# Side-chain substitutions in an antibody Fv directed at thioredoxin 1

The starting design is an antibody Fv with no reliably predicted placement on its target, thioredoxin 1 of Escherichia coli O157:H7, a small disulfide-reducing protein. All structures and outcomes described here are model predictions, and none comes from experiment.

Target sequence: SDKIIHLTDDSFDTDVLKADGAILVDFWAEWCGPCKMIAPILDEIADEYQGKLTVAKLNIDQNPGTAPKYGIRGIPTLLLFKNGEVAATKVGALSKGQLKEFLDANLA

Starting design: VH: QVQLVQSGAEVKKPGASVKVSCKAFGYTFTKYLIHWVRQAPGQGLEWVGWIYPKSGITRYAQKFQGRVTMTRDTSISTAYMELSRLRSDDTAVYYCARQGVDTDDLRVSWGQGTMVTVSS VL: DIQMTQSPSSVSASVGDRVTIACQASQYIIDFFNWYQQRPGKAPQLLIYKATSLDSGVPSRFSGSGSGTDFTLTINSLQPEDFATYYCQQHDSYYWTFGGGTKLEIK

Here is the predicted structure of the unmutated complex.
């Protein structure tokens, strides 16, 4: 978990939009049971994809300004950014295998 | 004993608004989402949205964006759903339902429903 | 949006029969899935949560199975009080979608 960036509305531009490379942003909240189920999977992915992908999380309860800009209607939602642009979206919880498949398809 | 008690039936004309209340008993109101679901006569269940009473954050189904507003008053453990610019096809029973955000309490409890009739 | 396709839309059966109701999600939802029973004129009542767990007080003749995209509700030894409409529901990311319902009629 020390490899996961914890975003705020204020840091989003610098840490995601102006960053080089691929960043997976997890939009989550404390009240979101499925978010808790994928949290350990995201920790594992952050380690396994080190150098290929940065994993970041944005708590939508504490940071209400960003999710609406991307039309996010449910959580967890994973947005994959490449060089500041949304490259792929996944709504809902995934197994680790499904998440790796999603990432591998979109990082190649 | 969890209980959600809703306000009484409403009859409205097209173009009006309706505000339905849902008062919670027997649990900590701010720890659970309140969902709203409607059911037109003889039809299935249709999700309208939810409110998280602790923060007041809401999420609405796309169909209702711009016409629905969900609010709450935590001092009286009550959630509200207001639907504006009513049409005849908004005639339905409107239910509130609570859903836990803690993984230990995954169960859903429902209010008794509020009939809203929209007619000329 | 996640679509829930529920089948059949209705079924007629006799007391004592075994009845199965199927529900398919358009996306993988793991077990963020519930079954509800709705008797005429009443609010829906939770029957099964987390795809397979019976709610408190639900008779053991009800069972849920499946995970991912394919889910089944089974009623063993149908009783007269089981005459109702049954709905499946996904709640992934707290965004709810219901199946179209299955009306169970007793012969």
């Amino acid at each position: 978990s020390d490899k996961i960036i914890h975003l705020t509305d204020d840091s989003f531009d610098t840490d995601v939009l102006k960053a080089d490379g691929a960043i997976l942003v997890d939009f989550w909240a404390e009240w979101c049971g499925p978010c808790k189920m994928i949290a350990p999977i995201l920790d594992e992915i952050a380690d396994e994809y080190q150098g290929k992908l940065t994993v970041a999380k944005l708590n939508i309860d504490q940071n209400p300004g960003t999710a609406p800009k991307y039309g996010i209607r449910g959580i967890p939602t994973l947005l994959l950014f490449k060089n500041g642009e949304v490259a792929a979206t996944k709504v809902g919880a995934l197994s680790k295998g499904q998440l790796k498949e999603f990432l591998d398809a979109n990082l190649a | 004993q969890v209980q959600l008690v809703q306000s009484g039936a409403e009859v409205k004309k097209p173009g009006a608004s309706v505000k339905v209340s849902c008062k919670a008993f027997g649990y900590t109101f701010t720890k659970y989402l309140i969902h709203w679901v409607r059911q037109a006569p003889g039809q299935g269940l249709e999700w309208v949205g939810w409110i998280y009473p602790k923060s007041g954050i809401t999420r609405y189904a796309q169909k209702f964006q711009g016409r629905v507003t969900m609010t709450r008053d935590t001092s009286i453990s009550t959630a509200y759903m207001e639907l504006s610019r009513l049409r005849s096809d908004d005639t339905a029973v409107y239910y509130c339902a609570r859903q836990g955000v803690d993984t230990d309490d995954l169960r859903v409890s429902w209010g008794q429903g509020t009939m809203v009739t929209v007619s000329s | 949006d996640i679509q829930m396709t529920q089948s059949p839309s209705s079924v007629s059966a006799s007391v004592g029969d075994r009845v199965t109701i199927a529900c398919q999600a358009s996306q993988y939802i793991i077990d963020f899935f519930n079954w509800y029973q709705q008797r005429p004129g009443k609010a829906p009542q939770l029957l099964i949560y987390k795809a397979t767990s019976l709610d408190s007080g639900v008779p053991s003749r009800f069972s849920g199975s499946g995970s991912g995209t394919d889910f089944t509700l089974t009623i063993n030894s149908l009783q007269p009080e089981d005459f109702a409409t049954y709905y499946c529901q996904q709640h992934d990311s707290y965004y709810w979608t219901f199946g179209g319902g299955t009306k169970l009629e007793i012969k």

Residues are numbered sequentially along each chain, not by an antibody scheme. Binder positions are marked VH or VL, and unmarked numbered residues belong to the target. Each trial is compared with the incumbent, the best design so far.

## 1. VL p.Asp92Phe

Put simply, VL p.Asp92Phe probably weakens predicted binding. It exchanges a small acid in CDR-L3 for a hydrophobic ring, but neither version is placed firmly enough for contacts to explain the result.

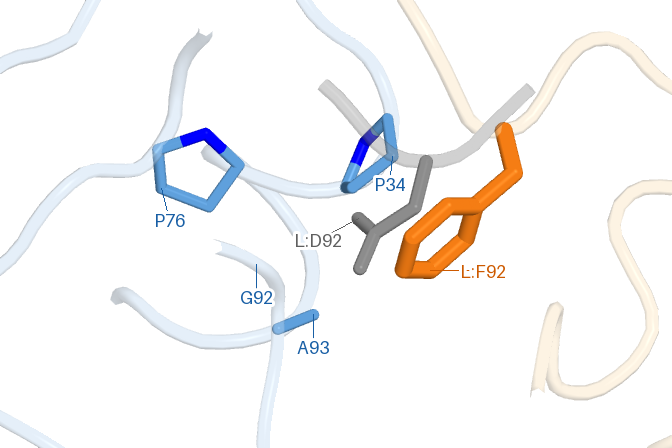
VL p.Asp92Phe near target Pro34, Gly92 and Ala93, with the old side chain gray, the new one orange and target residues blue. Only one of the repeated predictions is pictured each time, with dashes for its possible hydrogen bonds; a bond that most other predictions lack is treated as absent in the text.

## 2. VL p.Tyr94Phe

After VL p.Tyr94Phe, the Fv is expected to bind much as before. This CDR-L3 position keeps its ring and loses its hydroxyl, which suggests that the hydroxyl adds little while the placement remains uncertain.

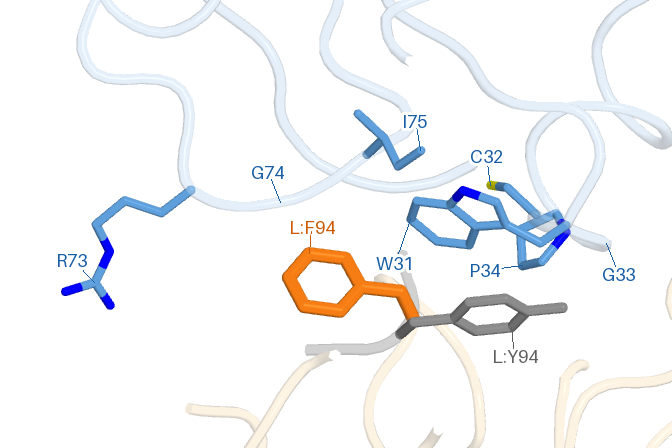
VL p.Tyr94Phe beside target Trp31, Cys32, Gly33 and Pro34.

## 3. VL p.Ser93Tyr

For VL p.Ser93Tyr, the computed verdict is a roughly equivalent binder. Tyrosine retains a hydroxyl and adds considerable bulk to CDR-L3, yet no dependable binding arrangement emerges.

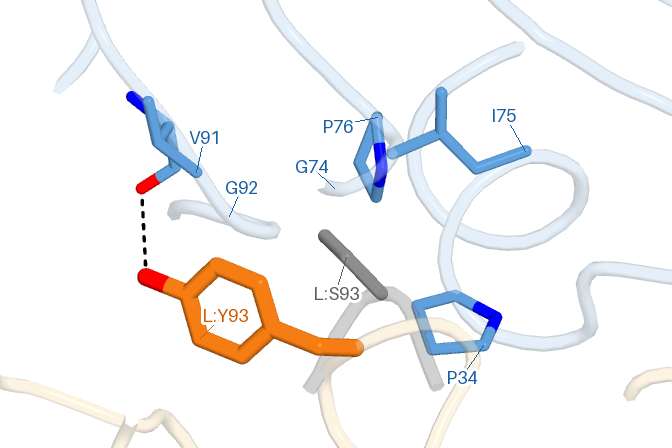
VL p.Ser93Tyr with target Pro34, Ile75 and Pro76.

## 4. VH p.Val101Trp

If VH p.Val101Trp is tested, it is predicted to come out about level with the incumbent. The indole offers CDR-H3 much more surface than valine does, without settling the Fv on the target.

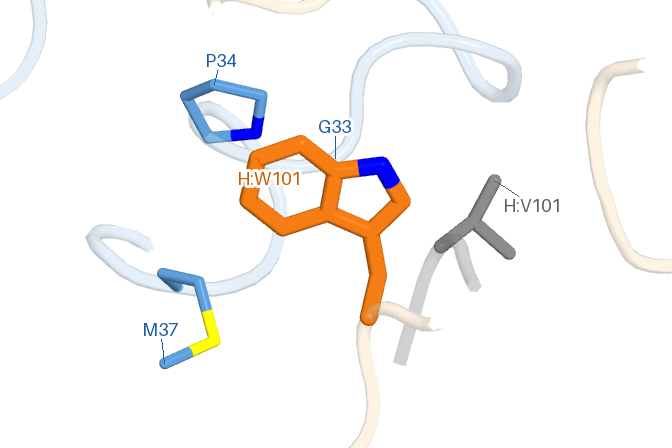
VH p.Val101Trp near target Gly33, Pro34 and Met37, with the old binder superposed on the new pose.

## 5. VL p.Ile30Val

The modelled binding outlook for VL p.Ile30Val is probably negative. The CDR-L1 side chain becomes one carbon smaller, so lost hydrophobic surface is a possible cause, although no trustworthy contacts confirm it.

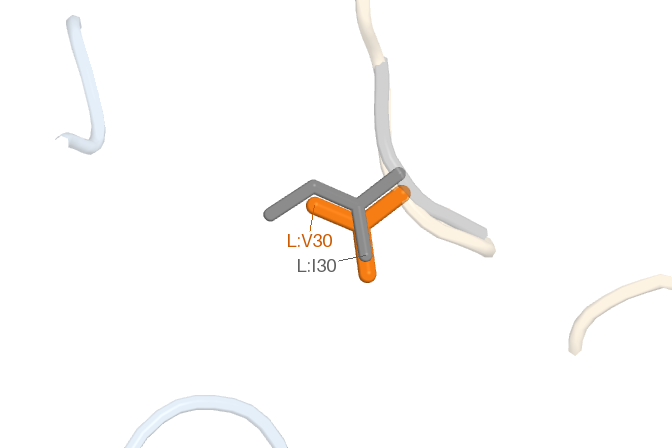
VL p.Ile30Val, with the old binder overlaid on the new pose and no target residue near enough to draw.

## 6. VH p.Lys54Pro

Grafting VH p.Lys54Pro onto the incumbent probably loosens its predicted grip. Proline removes a positive charge and constrains the CDR-H2 backbone. Either could matter, and the unresolved complex cannot distinguish them.

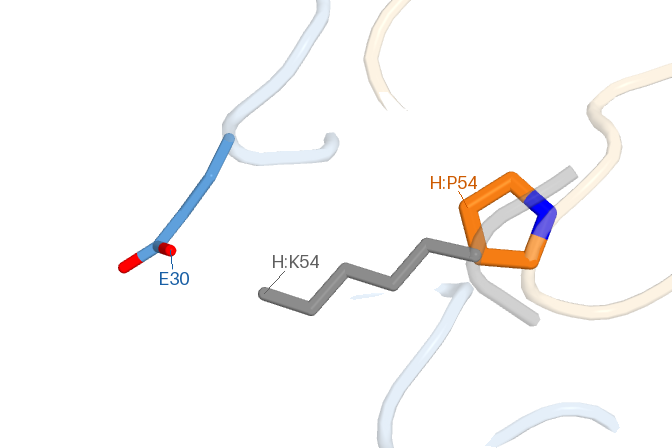
VH p.Lys54Pro beside target Glu30.

## 7. VL p.Ser93Asp

In short, the prediction is that VL p.Ser93Asp probably makes the Fv hold less tightly. Since tyrosine is tolerated here, charge seems a likelier difficulty than size, though the geometry is too uncertain to say.

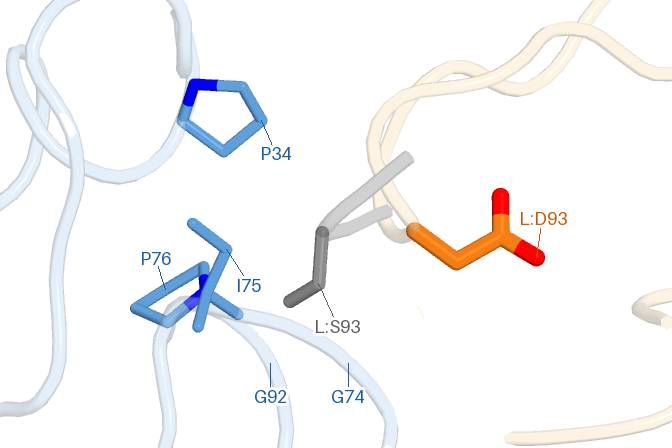
VL p.Ser93Asp with target Pro34, Gly74, Ile75 and Pro76.

## 8. VH p.Val101Phe

After VH p.Val101Phe, the modelled Fv likely binds more loosely. Bulk alone is a poor explanation, because the larger tryptophan is about neutral, and there are no reliable contacts to separate the two rings.

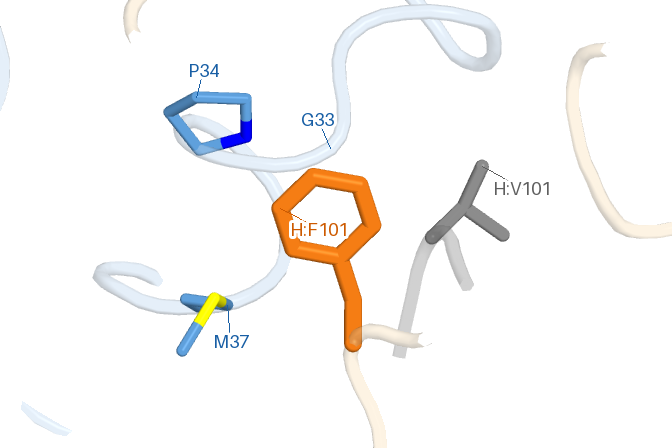
VH p.Val101Phe near target Gly33, Pro34 and Met37, with the old binder laid over the new pose.

## 9. VH p.Leu33Trp

The computed verdict on VH p.Leu33Trp is a probably impaired binder. A rigid indole may be harder to accommodate in CDR-H1 than leucine, but with the orientation undetermined this remains conjecture.

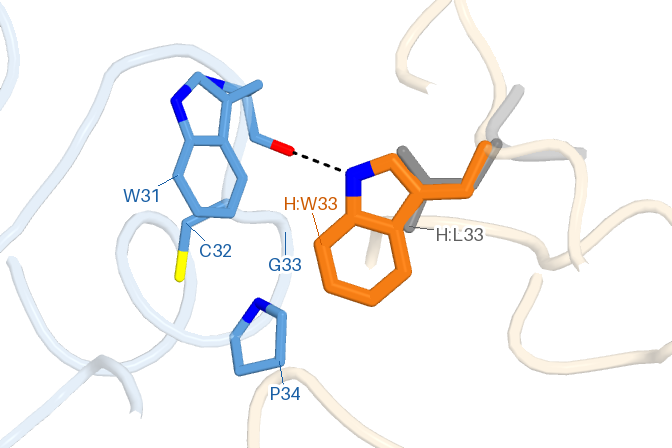
VH p.Leu33Trp near target Trp31 through Pro34, with the old binder superposed on the new pose.

## 10. VL p.Tyr94Trp

On testing, VL p.Tyr94Trp would be expected to roughly match the incumbent. Tyrosine, phenylalanine and tryptophan thus behave alike at this position, and none yields a well-defined complex.

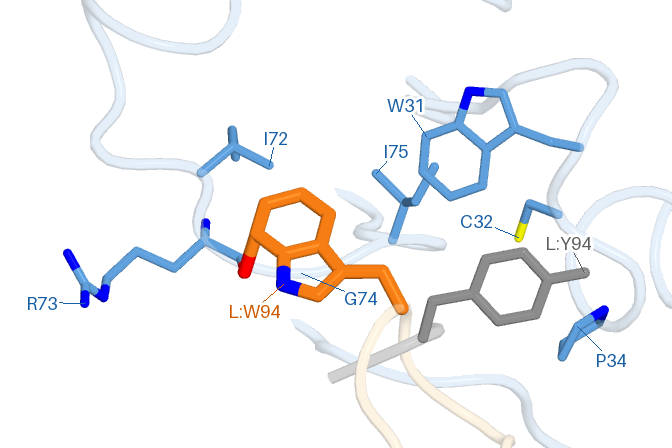
VL p.Tyr94Trp with target Trp31, Pro34, Arg73 and Ile75.

## 11. VH p.Tyr52Phe

The predicted binding outlook for VH p.Tyr52Phe is about neutral. Removing this CDR-H2 hydroxyl has no evident cost in a complex that is still poorly defined, and the starting design remains the incumbent.

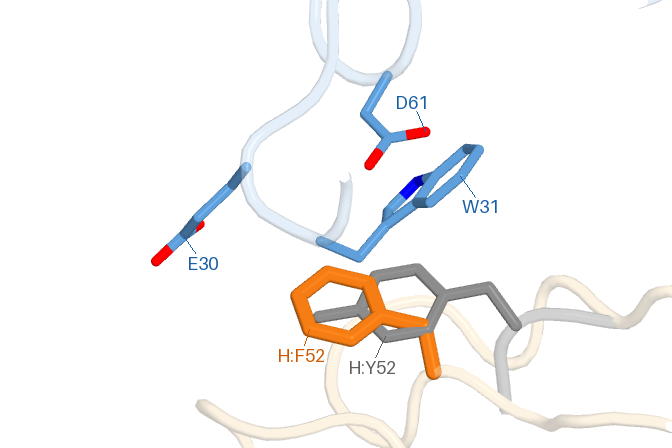
VH p.Tyr52Phe beside target Glu30, Trp31 and Asp61.

## 12. VL p.Tyr94Glu

Grafting VL p.Tyr94Glu onto the incumbent greatly improves its predicted grip, and the substitution is carried forward. Whereas the tyrosine has no assignable contacts, VL Glu94 rests against target Trp31 and Cys32 and forms a hydrogen bond to the backbone of Gly33.

Glutamate combines a flexible aliphatic stem, able to lie against a ring, with a carboxylate that accepts hydrogen bonds. Gly33 lies at the start of a helix, where exposed backbone amides generally favor a negative charge. This may explain why an acid helps to place the Fv where the three aromatic residues do not.

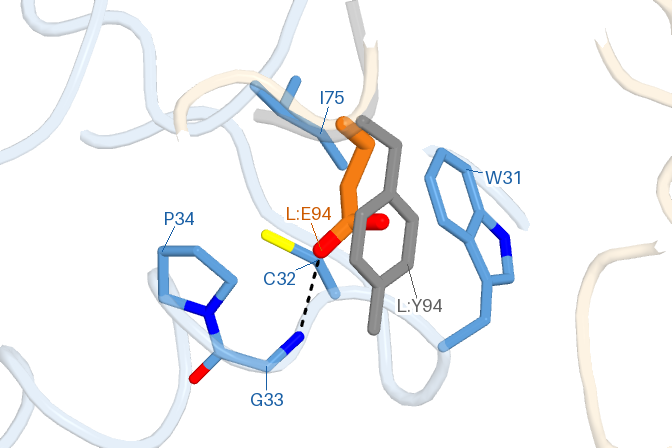
VL p.Tyr94Glu with target Trp31, Cys32 and Gly33.

## 13. VL p.Asp92Tyr

Put simply, VL p.Asp92Tyr is predicted to make the Fv bind more tightly, and it joins VL Glu94 in the incumbent. The aspartate contacts target Gly92 and hydrogen-bonds to the backbone of Ala93. Tyrosine preserves both interactions and also packs against Ala93, while VH Val101 gains contact with Lys36.

The ring plausibly covers this loop of small residues better. Phenylalanine is probably unfavorable in trial 1, but that design lacks VL Glu94, so the difference cannot be assigned to the hydroxyl alone. Notably, VL Glu94 now loses its Cys32 contact and its bond to Gly33, so neither appears indispensable.

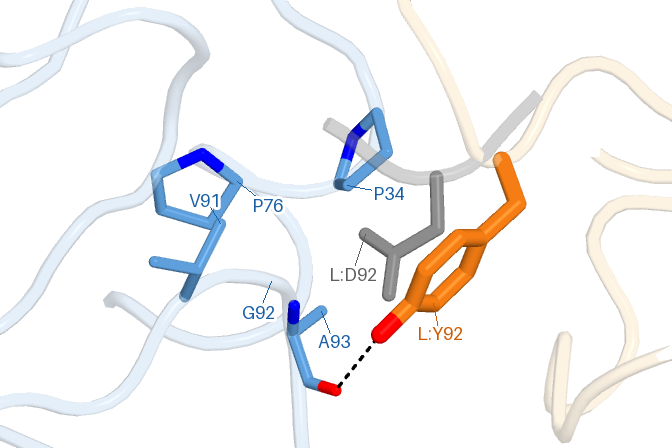
VL p.Asp92Tyr beside target Pro34, Gly92 and Ala93.

## 14. VL p.Ile30Trp

After VL p.Ile30Trp, the Fv is expected to bind more loosely, and the incumbent stands. Isoleucine lies against target Ala93 and Leu94, and tryptophan additionally reaches Met37.

The heavy-chain contacts change as well. Target Glu30 gains a hydrogen bond from VH Tyr52 and a salt bridge with VH Lys54, and VH Ile57 meets Asp61. However, VH Leu33 leaves Trp31, and VH Val101 leaves Gly33 and Lys36. The indole may shift the Fv, exchanging central packing for less useful peripheral contacts.

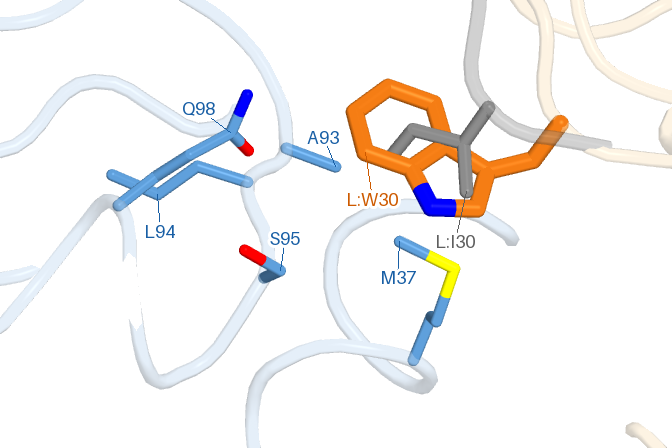
VL p.Ile30Trp with target Met37, Ala93 and Leu94.

## 15. VH p.Asp102Glu

For VH p.Asp102Glu, the computed verdict is a severely impaired binder, so aspartate is retained. Both acids form a salt bridge from CDR-H3 to target Lys36. With glutamate, however, VH Val101 loses Gly33 and Lys36, and VL Tyr92 loses target Gly92. Meanwhile VH Tyr52 packs against and hydrogen-bonds to Glu30, which also pairs with VH Lys54.

The extra methylene apparently preserves the bridge at the expense of neighboring packing. As in trial 14, new interactions with Glu30 do not compensate.

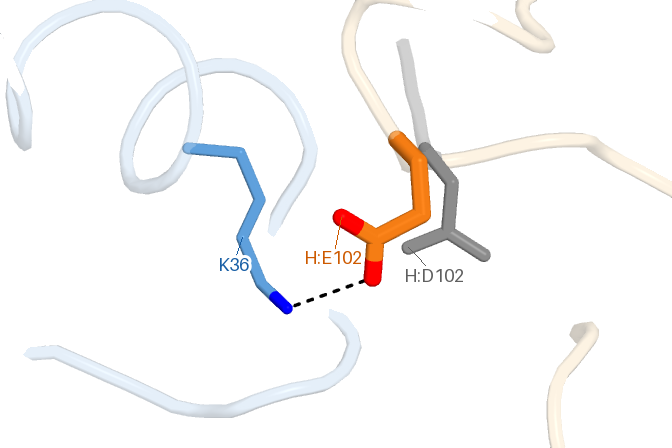
VH p.Asp102Glu beside target Lys36.

## 16. VL p.Tyr28Leu

If VL p.Tyr28Leu is tested, it is expected to finish about level with the incumbent, and it is not carried forward. The CDR-L1 tyrosine leans on target Gln98, which leucine only grazes. VL Tyr92 also loses its packing against target Gly92 and Ala93. These contacts seem to contribute little, which cautions against attributing the gain in trial 13 to that packing alone.

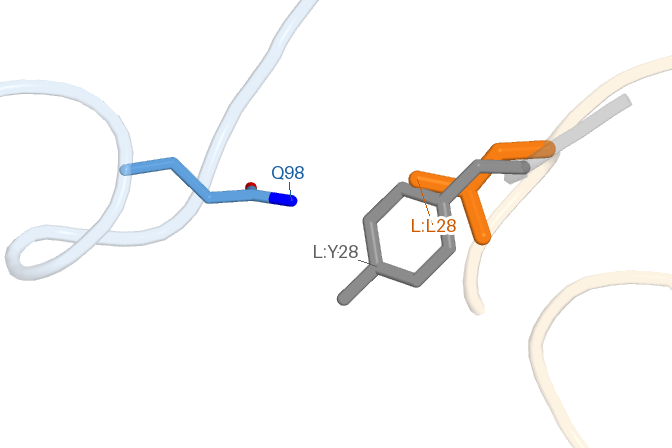
VL p.Tyr28Leu beside target Gln98.

## 17. VL p.Ile30Phe

The predicted binding outlook for VL p.Ile30Phe is positive, and this variant becomes the incumbent. Phenylalanine keeps the contacts of isoleucine with target Ala93 and Leu94 and adds Met37, whose flexible thioether side chain suits an aromatic partner.

Tryptophan reaches the same residues, but phenylalanine does so without disturbing contacts elsewhere. Together with the probable loss from valine in the starting design, this suggests a hydrophobic site with a preferred size near that of a single ring.

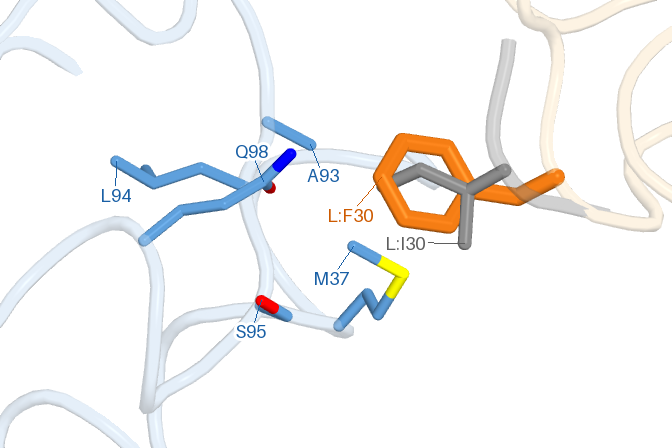
VL p.Ile30Phe with target Met37, Ala93 and Leu94.

## The resulting design and the preferences of the target

The best design combines VL p.Ile30Phe + p.Asp92Tyr + p.Tyr94Glu with an unchanged VH. It is predicted to bind far better than the starting design, and its interface is modelled with moderate confidence.

Final design: VH: QVQLVQSGAEVKKPGASVKVSCKAFGYTFTKYLIHWVRQAPGQGLEWVGWIYPKSGITRYAQKFQGRVTMTRDTSISTAYMELSRLRSDDTAVYYCARQGVDTDDLRVSWGQGTMVTVSS VL: DIQMTQSPSSVSASVGDRVTIACQASQYIFDFFNWYQQRPGKAPQLLIYKATSLDSGVPSRFSGSGSGTDFTLTINSLQPEDFATYYCQQHYSEYWTFGGGTKLEIK

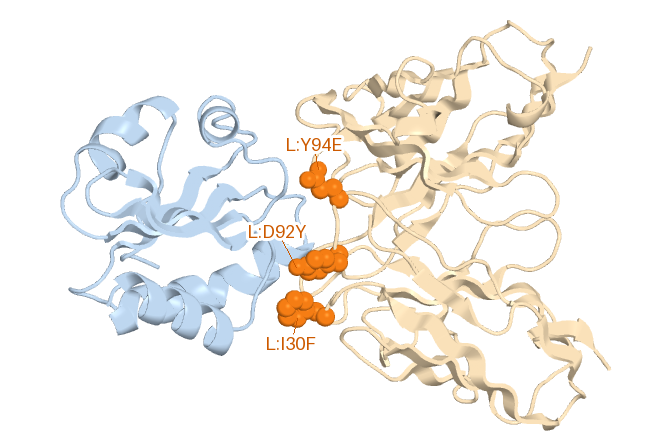
The whole final complex, with the target pale blue, the binder pale orange and the side chains that differ from the start as orange spheres.

The predictions favor a binder that surrounds target Trp31 and covers the adjoining helix. VH Leu33, VH Trp50, VH Tyr52, VH Val101 and VL Glu94 all meet Trp31, and VH Tyr52 also touches Asp61. At VL position 94, glutamate is strongly preferred to the aromatic residues tried. Along the helix, compact VH Val101 fits against Gly33 and Lys36, the short acid VH Asp102 pairs with Lys36, and VL Phe32 covers Gly33, Pro34 and Met37.

Two further rings are favored between that helix and the neighboring target loop. VL Phe30 spans Met37, Ala93 and Leu94, while VL Tyr92, in the final model, lies against Pro34 and hydrogen-bonds to the Ala93 backbone.

The predictions disfavor a longer acid at VH position 102 and tryptophan at VL position 30, both of which gain contacts at Glu30 while losing packing on the helix. More tentatively, from the poorly placed starting design, they disfavor VH Trp33, VH Pro54, VH Phe101, VL Val30, VL Phe92 and VL Asp93. Overall, they favor added hydrophobic contact where it leaves the heavy-chain packing on Trp31, Gly33 and Lys36 intact.